An antibody Fv against a lipoyl-binding protein from Thermus

The starting design is an antibody Fv whose heavy and light variable domains sit against the strands and loops of a lipoyl-binding domain-containing protein from Thermus. None of these binders has been made or tested; all structures and binding effects are computed.

Target sequence: MALKPILMPQLGLTMEEGTFQGFLKGVGEAFRKGEPLFQVETDKALVAVEAEADGVLKEVLAEVGRTYPVGAVLGRYEEVKG

Starting design: VH: QVQLQESGPGLVKPSETLSLTCTVSGFSVGSASLHWVRQAPGKGLEWLGVILVDGDATYNTPFTSRLTISVDTSKNQFSLKLSSVTAADTAVYYCARRKRAGFDHWGQGTLVTVSS VL: EIVLTQSPDFQSVTPKEKVTITCRASQSIYIDLHWYQQKPDQSPKLLIKHASELASGIPSRFSGSGSGTDFTLTINSLEAEDAATYYCQQLFETPFTFGQGTKLEIK

Predicted structure:
């Protein structure tokens, strides 16, 4: 099926980039909408970003500790229907 | 040094199966997503599909019934099988790697001609 | 499916001039737009990743810009070896797609 992107979110009005601090799931692991999925470090805080849908993590593209612009694809997931 | 190289028959008869192998070196087939792309003579690039690090494959919509991508970790290879070929499948076939961003390494490409 | 439309399809250009190639996506792909150069009988070569980041070893006369749906590849002061076909590609979601290509010729 189609693989959907996991993006570096805009966590503040002026944010242009954030530091990826890792997925909280491994490849092949399921997650639910609203569950913390990955962490981003901003200049103010380490933020746990919640999953937007139920899914299975399929691909990790981002490196832990590396900075990515807002909108960069950090990984991909396969959406799961309830 | 990362390298990819396609191999397989250059001539395939209509209705038969096109079978290609990509041999990789400088990395493990299990460490990156691996893609097949083709280009008909004088035409643009067409993405065929990907095999992910977990061994699952995803295919472009027109190929879902005819295309199989698989990996052989013991030989550090991944392969393409395209069944029921026609002249429209005549193309140069490329294997390519994506680790983080775009396709950063490509094979040299191999021409496959589908002809009676 | 995300369609990428390049413009122009073909351009004949004098050396040293500035060249602009555009790519328009049928929906927002944020910055997940990549550019490739392909010379005759060669494999494609990655030029630009994430809309604006130069790939390793690419001359600084190449640059990329844009986000969302509208993207531009610029060659500042064209050189003879830049005669090639250029493709944009999205890796935002599957099926991954390429633009139809833009062929540049010298003269």
């Amino acid at each position: 099926m189609a693989l959907k992107p996991i993006l570096m979110p805009q966590l503040g009005l002026t944010m242009e980039e954030g530091t990826f601090q890792g997925f909280l799931k491994g490849v092949g692991e399921a997650f639910r909408k609203g569950e913390p999925l990955f962490q981003v470090e901003t200049d103010k805080a380490l933020v746990a970003v919640e999953a937007e849908a139920d899914g299975v993590l399929k691909e990790v593209l981002a490196e832990v500790g590396r900075t990515y612009p807002v909108g960069a694809v950090l990984g991909r997931y396969e959406e799961v229907k309830g | 040094q990362v390298q990819l190289q396609e191999s397989g028959p250059g001539l395939v008869k209509p209705s038969e199966t096109l079978s290609l192998t990509c041999t990789v070196s400088g990395f493990s087939v299990g460490s990156a997503s691996l893609h097949w792309v083709r280009q008909a003579p004088g035409k643009g690039l067409e993405w065929l599909g990907v095999i992910l690090v977990d061994g699952d494959a995803t295919y472009n919509t027109p190929f879902t019934s005819r295309l199989t991508i698989s990996v052989d970790t013991s030989k550090n290879q991944f392969s393409l099988k395209l069944s029921s070929v026609t002249a429209a499948d005549t193309a140069v076939y490329y294997c390519a790697r994506r680790k983080r961003a775009g396709f950063d390494h490509w094979g040299q490409g191999t021409l496959v001609t589908v002809s009676s | 499916e995300i369609v990428l439309t390049q413009s122009p399809d073909f351009q004949s250009v004098t050396p040293k001039e500035k060249v602009t190639i555009t790519c328009r996506a049928s929906q927002s792909i944020y910055i997940d737009l990549h550019w490739y150069q392909q010379k005759p009988d060669q494999s494609p070569k990655l030029l630009i990743k994430h809309a604006s980041e130069l790939a390793s070893g690419i001359p600084s006369r190449f640059s990329g810009s844009g986000s969302g749906t509208d993207f531009t590849l610029t060659i500042n002061s064209l050189e003879a070896e830049d005669a090639a076909t250029y493709y944009c590609q999205q890796l935002f979601e599957t099926p991954f797609t390429f633009g139809q290509g833009t062929k540049l010729e010298i003269k």

Binder residues carry the prefix H: or L: for the heavy or light chain, and target residues carry none. Numbering is sequential along each chain.

The heavy chain faces a largely charged surface: CDR-H2 meets Lys58, H:Ser33 hydrogen-bonds to Glu59, and CDR-H3 lies near Glu63, Arg66 and Arg76. The light chain covers more nonpolar ground, including Leu3, Pro5, Leu7, Pro69 and Val73. Each trial mutates the best design so far, called the incumbent.

Trial 1 puts glutamate in place of H:Asp56 in CDR-H2, and the binder is predicted to end up binding worse. The aspartate rests against Lys58 and forms a salt bridge with it. Glutamate keeps the charge but adds a methylene, which may carry the carboxylate out of position. The variant cannot be placed reliably on the target, so this remains an inference.

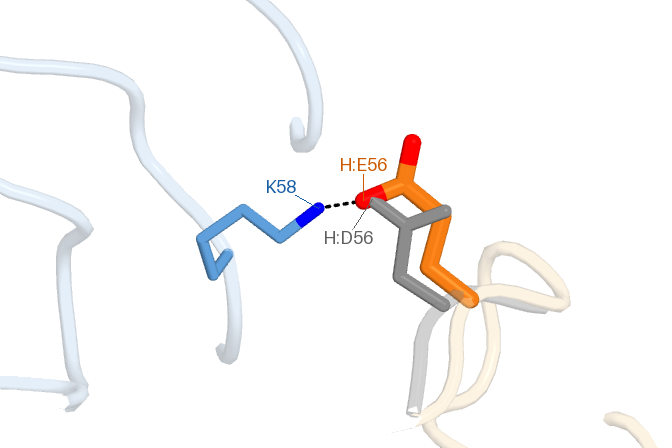
Glutamate (orange) in place of H:Asp56 (gray), with target Lys58 (blue). Each close-up shows one of several predicted models, with close polar atoms joined by dashes; the text follows the consensus of the predictions, so the two can differ.

Trial 2 assesses lysine in place of H:Arg100 in CDR-H3 together with phenylalanine in place of L:Glu93 in CDR-L3, and predicted binding is weaker than the incumbent's. The arginine pairs with Glu63 but lies near the positive Arg66, while the glutamate only grazes Leu3 and Pro5. The new contacts are uncertain, and neither mutation can be blamed alone.

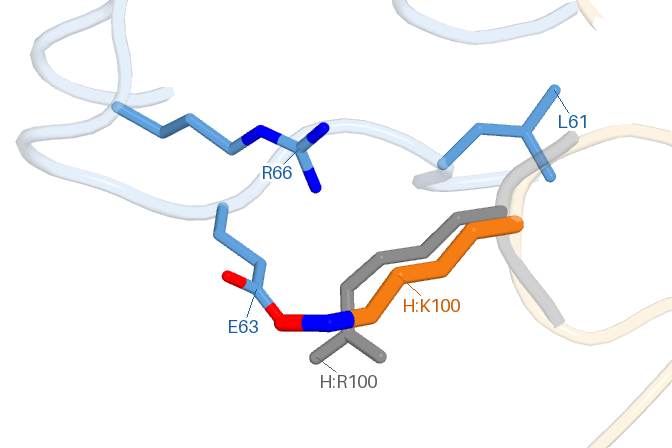
Lysine in place of H:Arg100, with target Leu61, Glu63 and Arg66.

In trial 3, the variant with glutamate in place of L:Asp32, set against the incumbent, is predicted to be a far weaker binder. This CDR-L1 aspartate lies against Val73, and the variant yields no dependable structure. Since the charge is unchanged, a plausible reading is that a longer acid fits poorly beside the nonpolar valine.

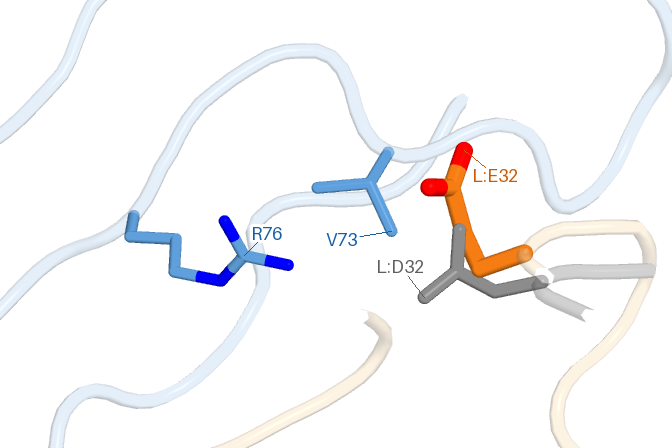
Glutamate in place of L:Asp32, with target Val73 and Arg76.

As for trial 4, with phenylalanine in place of H:Asp54 in CDR-H2, the binder is expected to bind worse. The aspartate touches Val27 and forms a salt bridge with Lys58. Where the ring would settle is unclear. It might suit the valine, but it cannot balance the lysine's charge, which probably matters more.

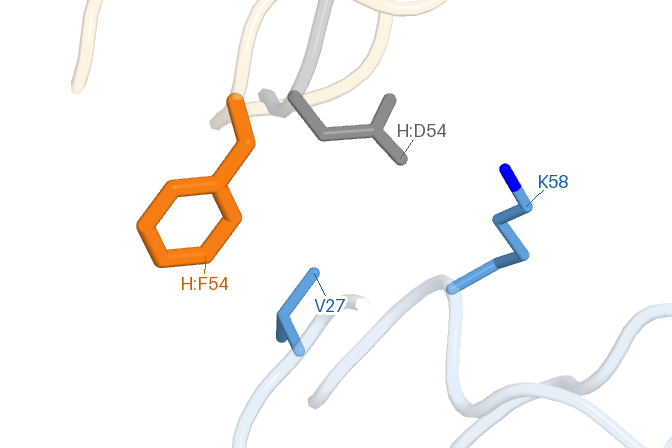
Phenylalanine in place of H:Asp54, with target Val27 and Lys58.

Trial 5 examines leucine in place of L:Ile31 in CDR-L1, and computed binding is weaker than the incumbent's. Isoleucine nestles against Pro69, Gly71 and Ala72, whereas the leucine has no clear placement. The two are equal in size and similarly nonpolar but branch at different carbons, so shape may be responsible.

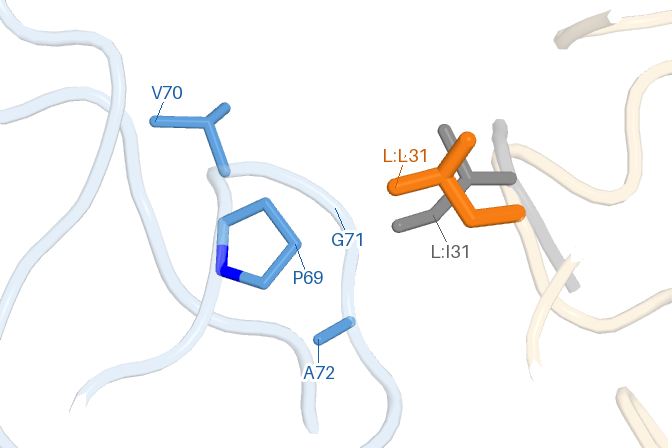
Leucine in place of L:Ile31, with target Pro69, Val70, Gly71 and Ala72.

In trial 6, methionine in place of H:Leu52 in CDR-H2 gives a weaker predicted binder than the incumbent. Leucine sits against Leu3 and Lys58, whose long hydrocarbon stem can offer a nonpolar surface. The variant's arrangement is unresolved, but a compact branched side chain may fill this space better than a longer, flexible one.

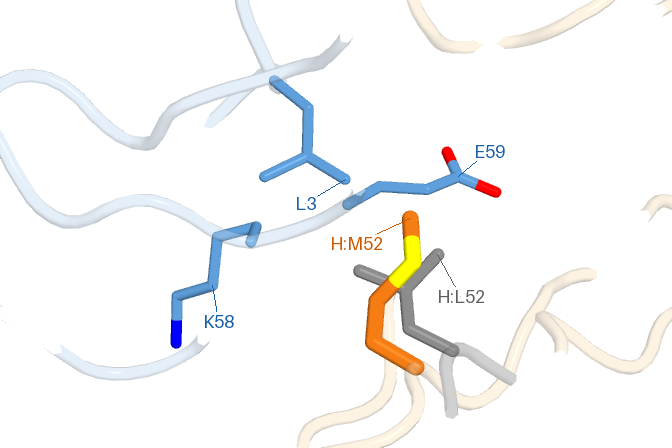
Methionine in place of H:Leu52, with target Leu3, Lys58 and Glu59.

Trial 7 brings serine in place of H:Thr58 in CDR-H2 and glutamate in place of L:Tyr30 in CDR-L1, and the binder is predicted to end up binding better. Where threonine only brushes Met1 and Leu3, serine lies against Met1 and hydrogen-bonds to its backbone. H:Leu52 and H:Asp56 also gain contact with Met1, while L:Glu30 keeps the tyrosine's contacts with Leu7 and Gly71. Losing threonine's methyl group may let the target's N-terminus settle closer, though the trial cannot divide the credit. Both mutations carry forward in the new incumbent.

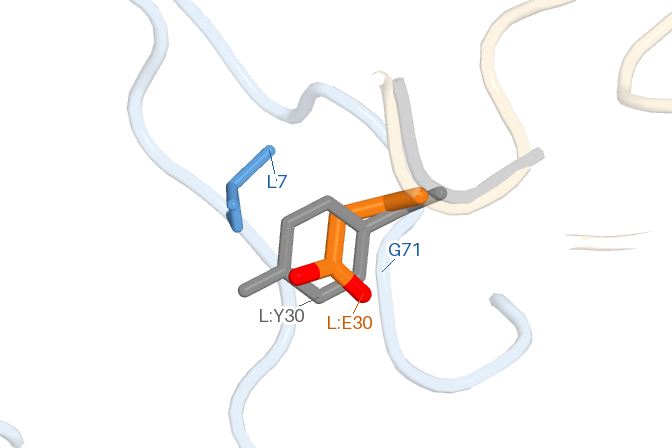
Glutamate in place of L:Tyr30, with target Leu7 and Gly71.

Trial 8 assesses methionine in place of H:Asp56 with glutamine in place of H:Lys99 in CDR-H3, and modelled binding is far weaker than the incumbent's. The aspartate now touches Met1 as well as pairing with Lys58, whereas H:Lys99 hardly reaches Leu61. Losing the salt bridge is a reasonable suspect, but there is no trustworthy structure, and the glutamine may contribute.

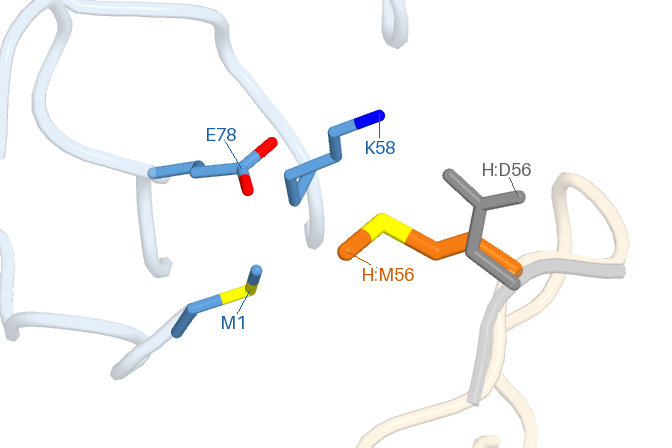
Methionine in place of H:Asp56, with target Met1, Lys58 and Glu78.

In trial 9, the variant with tyrosine in place of L:Ile31, set against the incumbent, is predicted to be a roughly equivalent binder. Packing against Pro69 and Ala72 gives way to a glancing touch on Val70. Elsewhere L:Phe92 gains contact with Val73, and H:Asp56 loses contact with Met1. These shifts may offset one another, and the incumbent keeps its isoleucine.

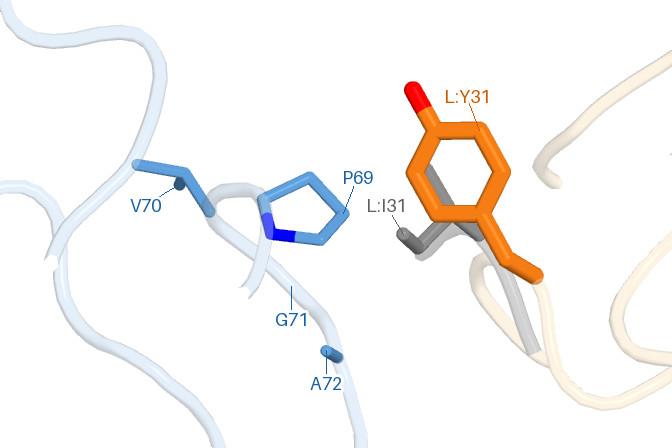
Tyrosine in place of L:Ile31, with target Pro69, Val70, Gly71 and Ala72.

As for trial 10, with phenylalanine in place of H:Arg100, the binder is expected to bind better. The salt bridge to Glu63 disappears, and the ring only skims Leu61 and Tyr68, so new packing explains little. Relief of repulsion from Arg66 may outweigh the lost pairing; the lysine of trial 2 keeps the positive charge and would offer no such relief. A salt bridge has to be judged together with its neighbours. H:Phe100 joins the incumbent.

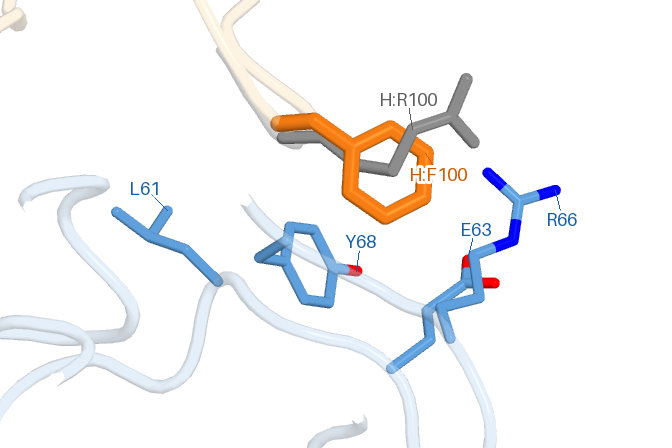
Phenylalanine in place of H:Arg100, with target Leu61, Glu63, Arg66 and Tyr68.

Trial 11 examines phenylalanine in place of L:Leu91 in CDR-L3, and computed binding is about on par with the incumbent's. Either residue hydrogen-bonds to Arg76 through its own backbone, which probably explains why the side chain swap matters so little. Leucine stays.

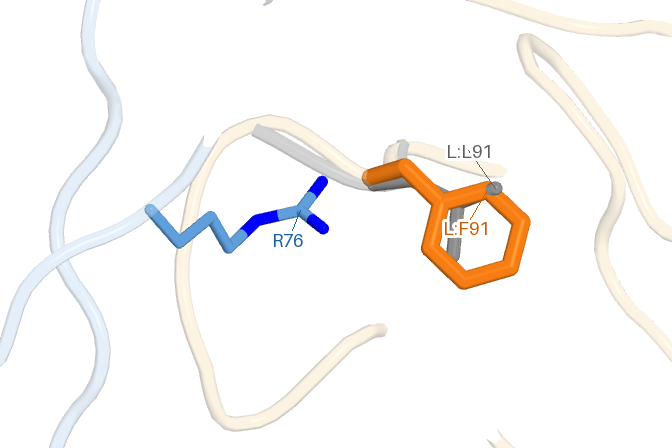
Phenylalanine in place of L:Leu91, with target Arg76.

In trial 12, tryptophan in place of L:Ile31 gives a far weaker predicted binder than the incumbent. No reliable arrangement replaces isoleucine's fit against Pro69, Gly71 and Ala72. The broad fused rings may be hard to accommodate, although the tolerance of tyrosine argues against a simple rule of size.

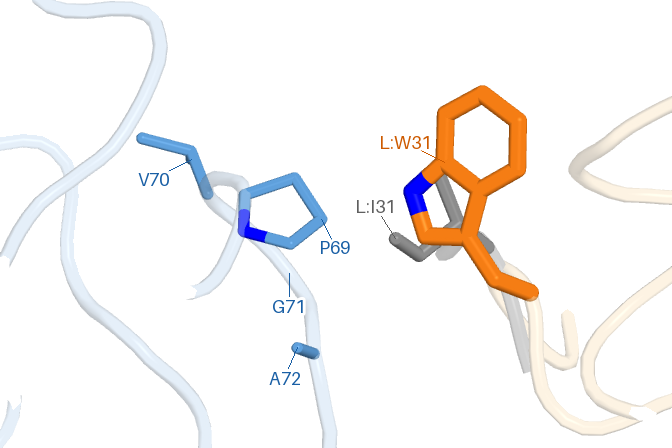
Tryptophan in place of L:Ile31, with target Pro69, Val70, Gly71 and Ala72.

Trial 13 puts threonine in place of L:Phe92 and proline in place of L:Thr94, both in CDR-L3, and the binder is predicted to end up binding far worse. Phenylalanine covers Pro5 and Leu7, while its small replacement scarcely reaches Pro5 and Arg76. Proline still touches Leu3 but, having neither a backbone NH nor a hydroxyl, loses the hydrogen bonds that L:Thr94 makes to that residue's backbone.

The effects spread: H:Ser58 loses its hydrogen bond to Met1, L:Glu93 loses a salt bridge with Lys4, and L:Lys49 comes near the like-charged Arg66. New contacts of H:Leu52 with Glu59 and L:His50 with Ala72 apparently fail to compensate. Either mutation could drive the loss, and neither is kept.

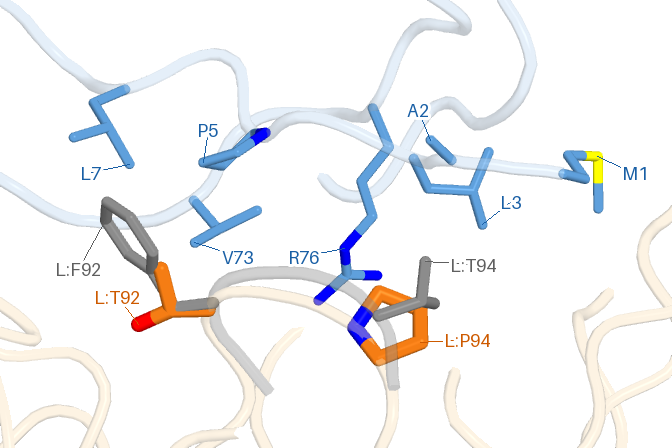
Threonine in place of L:Phe92 and proline in place of L:Thr94, with target residues including Leu3, Pro5, Leu7 and Arg76.

Trial 14 assesses threonine in place of L:Ile31, and modelled binding is far weaker than the incumbent's. Threonine branches as isoleucine does but is smaller and polar, so it may cover Pro69, Gly71 and Ala72 poorly. Its placement is uncertain, and no single property explains all the results at this position.

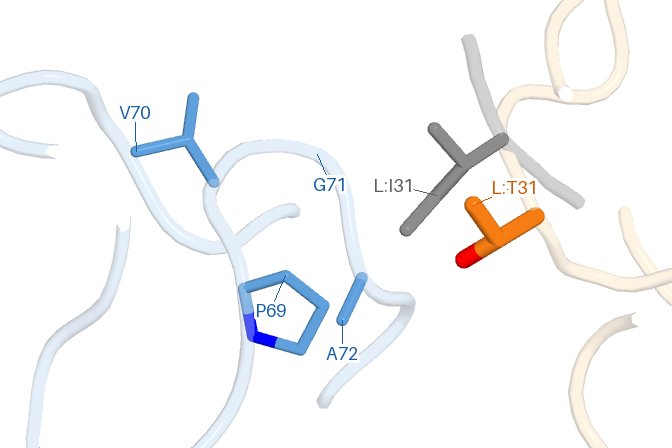
Threonine in place of L:Ile31, with target Pro69, Val70, Gly71 and Ala72.

In trial 15, the variant with tyrosine in place of H:Leu52, set against the incumbent, is predicted to be a far weaker binder. Leucine is now tucked among Met1, Leu3 and Lys58. The variant cannot be positioned with confidence, but taken with the methionine result, it suggests a space poorly suited to longer side chains.

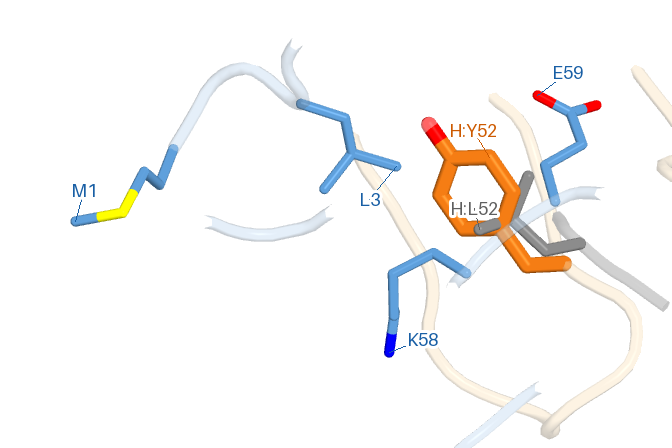
Tyrosine in place of H:Leu52, with target Met1, Leu3, Lys58 and Glu59.

As for trial 16, with glutamate in place of H:Arg98 in CDR-H3, the binder is expected to bind far better. The arginine holds a positive charge close to Arg76, and glutamate turns that encounter into a salt bridge. H:Leu52 also gains contact with Glu59. The new acid lies near the negative Glu59, but exchanging repulsion for attraction at Arg76 appears to be worth much more. The mutation is kept.

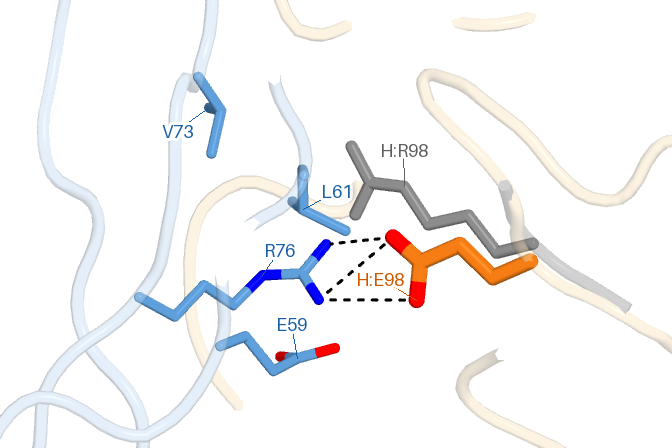
Glutamate in place of H:Arg98, with target Glu59, Leu61, Val73 and Arg76.

This last incumbent is the best design overall, carrying H:Ser58, H:Glu98, H:Phe100 and L:Glu30. It is predicted to bind far better than the starting design, and its interface is modelled with confidence.

Final design: VH: QVQLQESGPGLVKPSETLSLTCTVSGFSVGSASLHWVRQAPGKGLEWLGVILVDGDASYNTPFTSRLTISVDTSKNQFSLKLSSVTAADTAVYYCAREKFAGFDHWGQGTLVTVSS VL: EIVLTQSPDFQSVTPKEKVTITCRASQSIEIDLHWYQQKPDQSPKLLIKHASELASGIPSRFSGSGSGTDFTLTINSLEAEDAATYYCQQLFETPFTFGQGTKLEIK

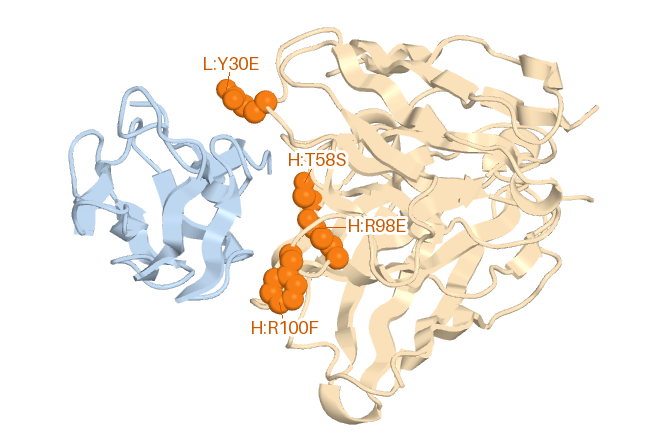
The whole final complex, with the target pale blue, the binder pale orange and the side chains that differ from the start as orange spheres.

The predictions favor a heavy chain that complements the target's positive charges: aspartates at H:54 and H:56 for Lys58, glutamate at H:98 for Arg76, and a neutral phenylalanine at H:100, which finally rests against Glu63. They favor compact leucine at H:52, while H:Ser33 retains its hydrogen bond to Glu59. H:Ser58, reaching the backbone of Met1, and L:Glu30 are supported only as a pair.

On the light chain, the predictions favor isoleucine at L:31, with tyrosine tolerated, and the short aspartate at L:32. They also favor keeping L:Phe92 over Pro5 and Leu7 together with L:Thr94 on the backbone of Leu3, while L:91 accepts leucine or phenylalanine. They argue against positive side chains beside Arg66 or Arg76, against longer residues at H:52, H:56 and L:32, and against assuming that a chemically conservative swap will preserve a close fit.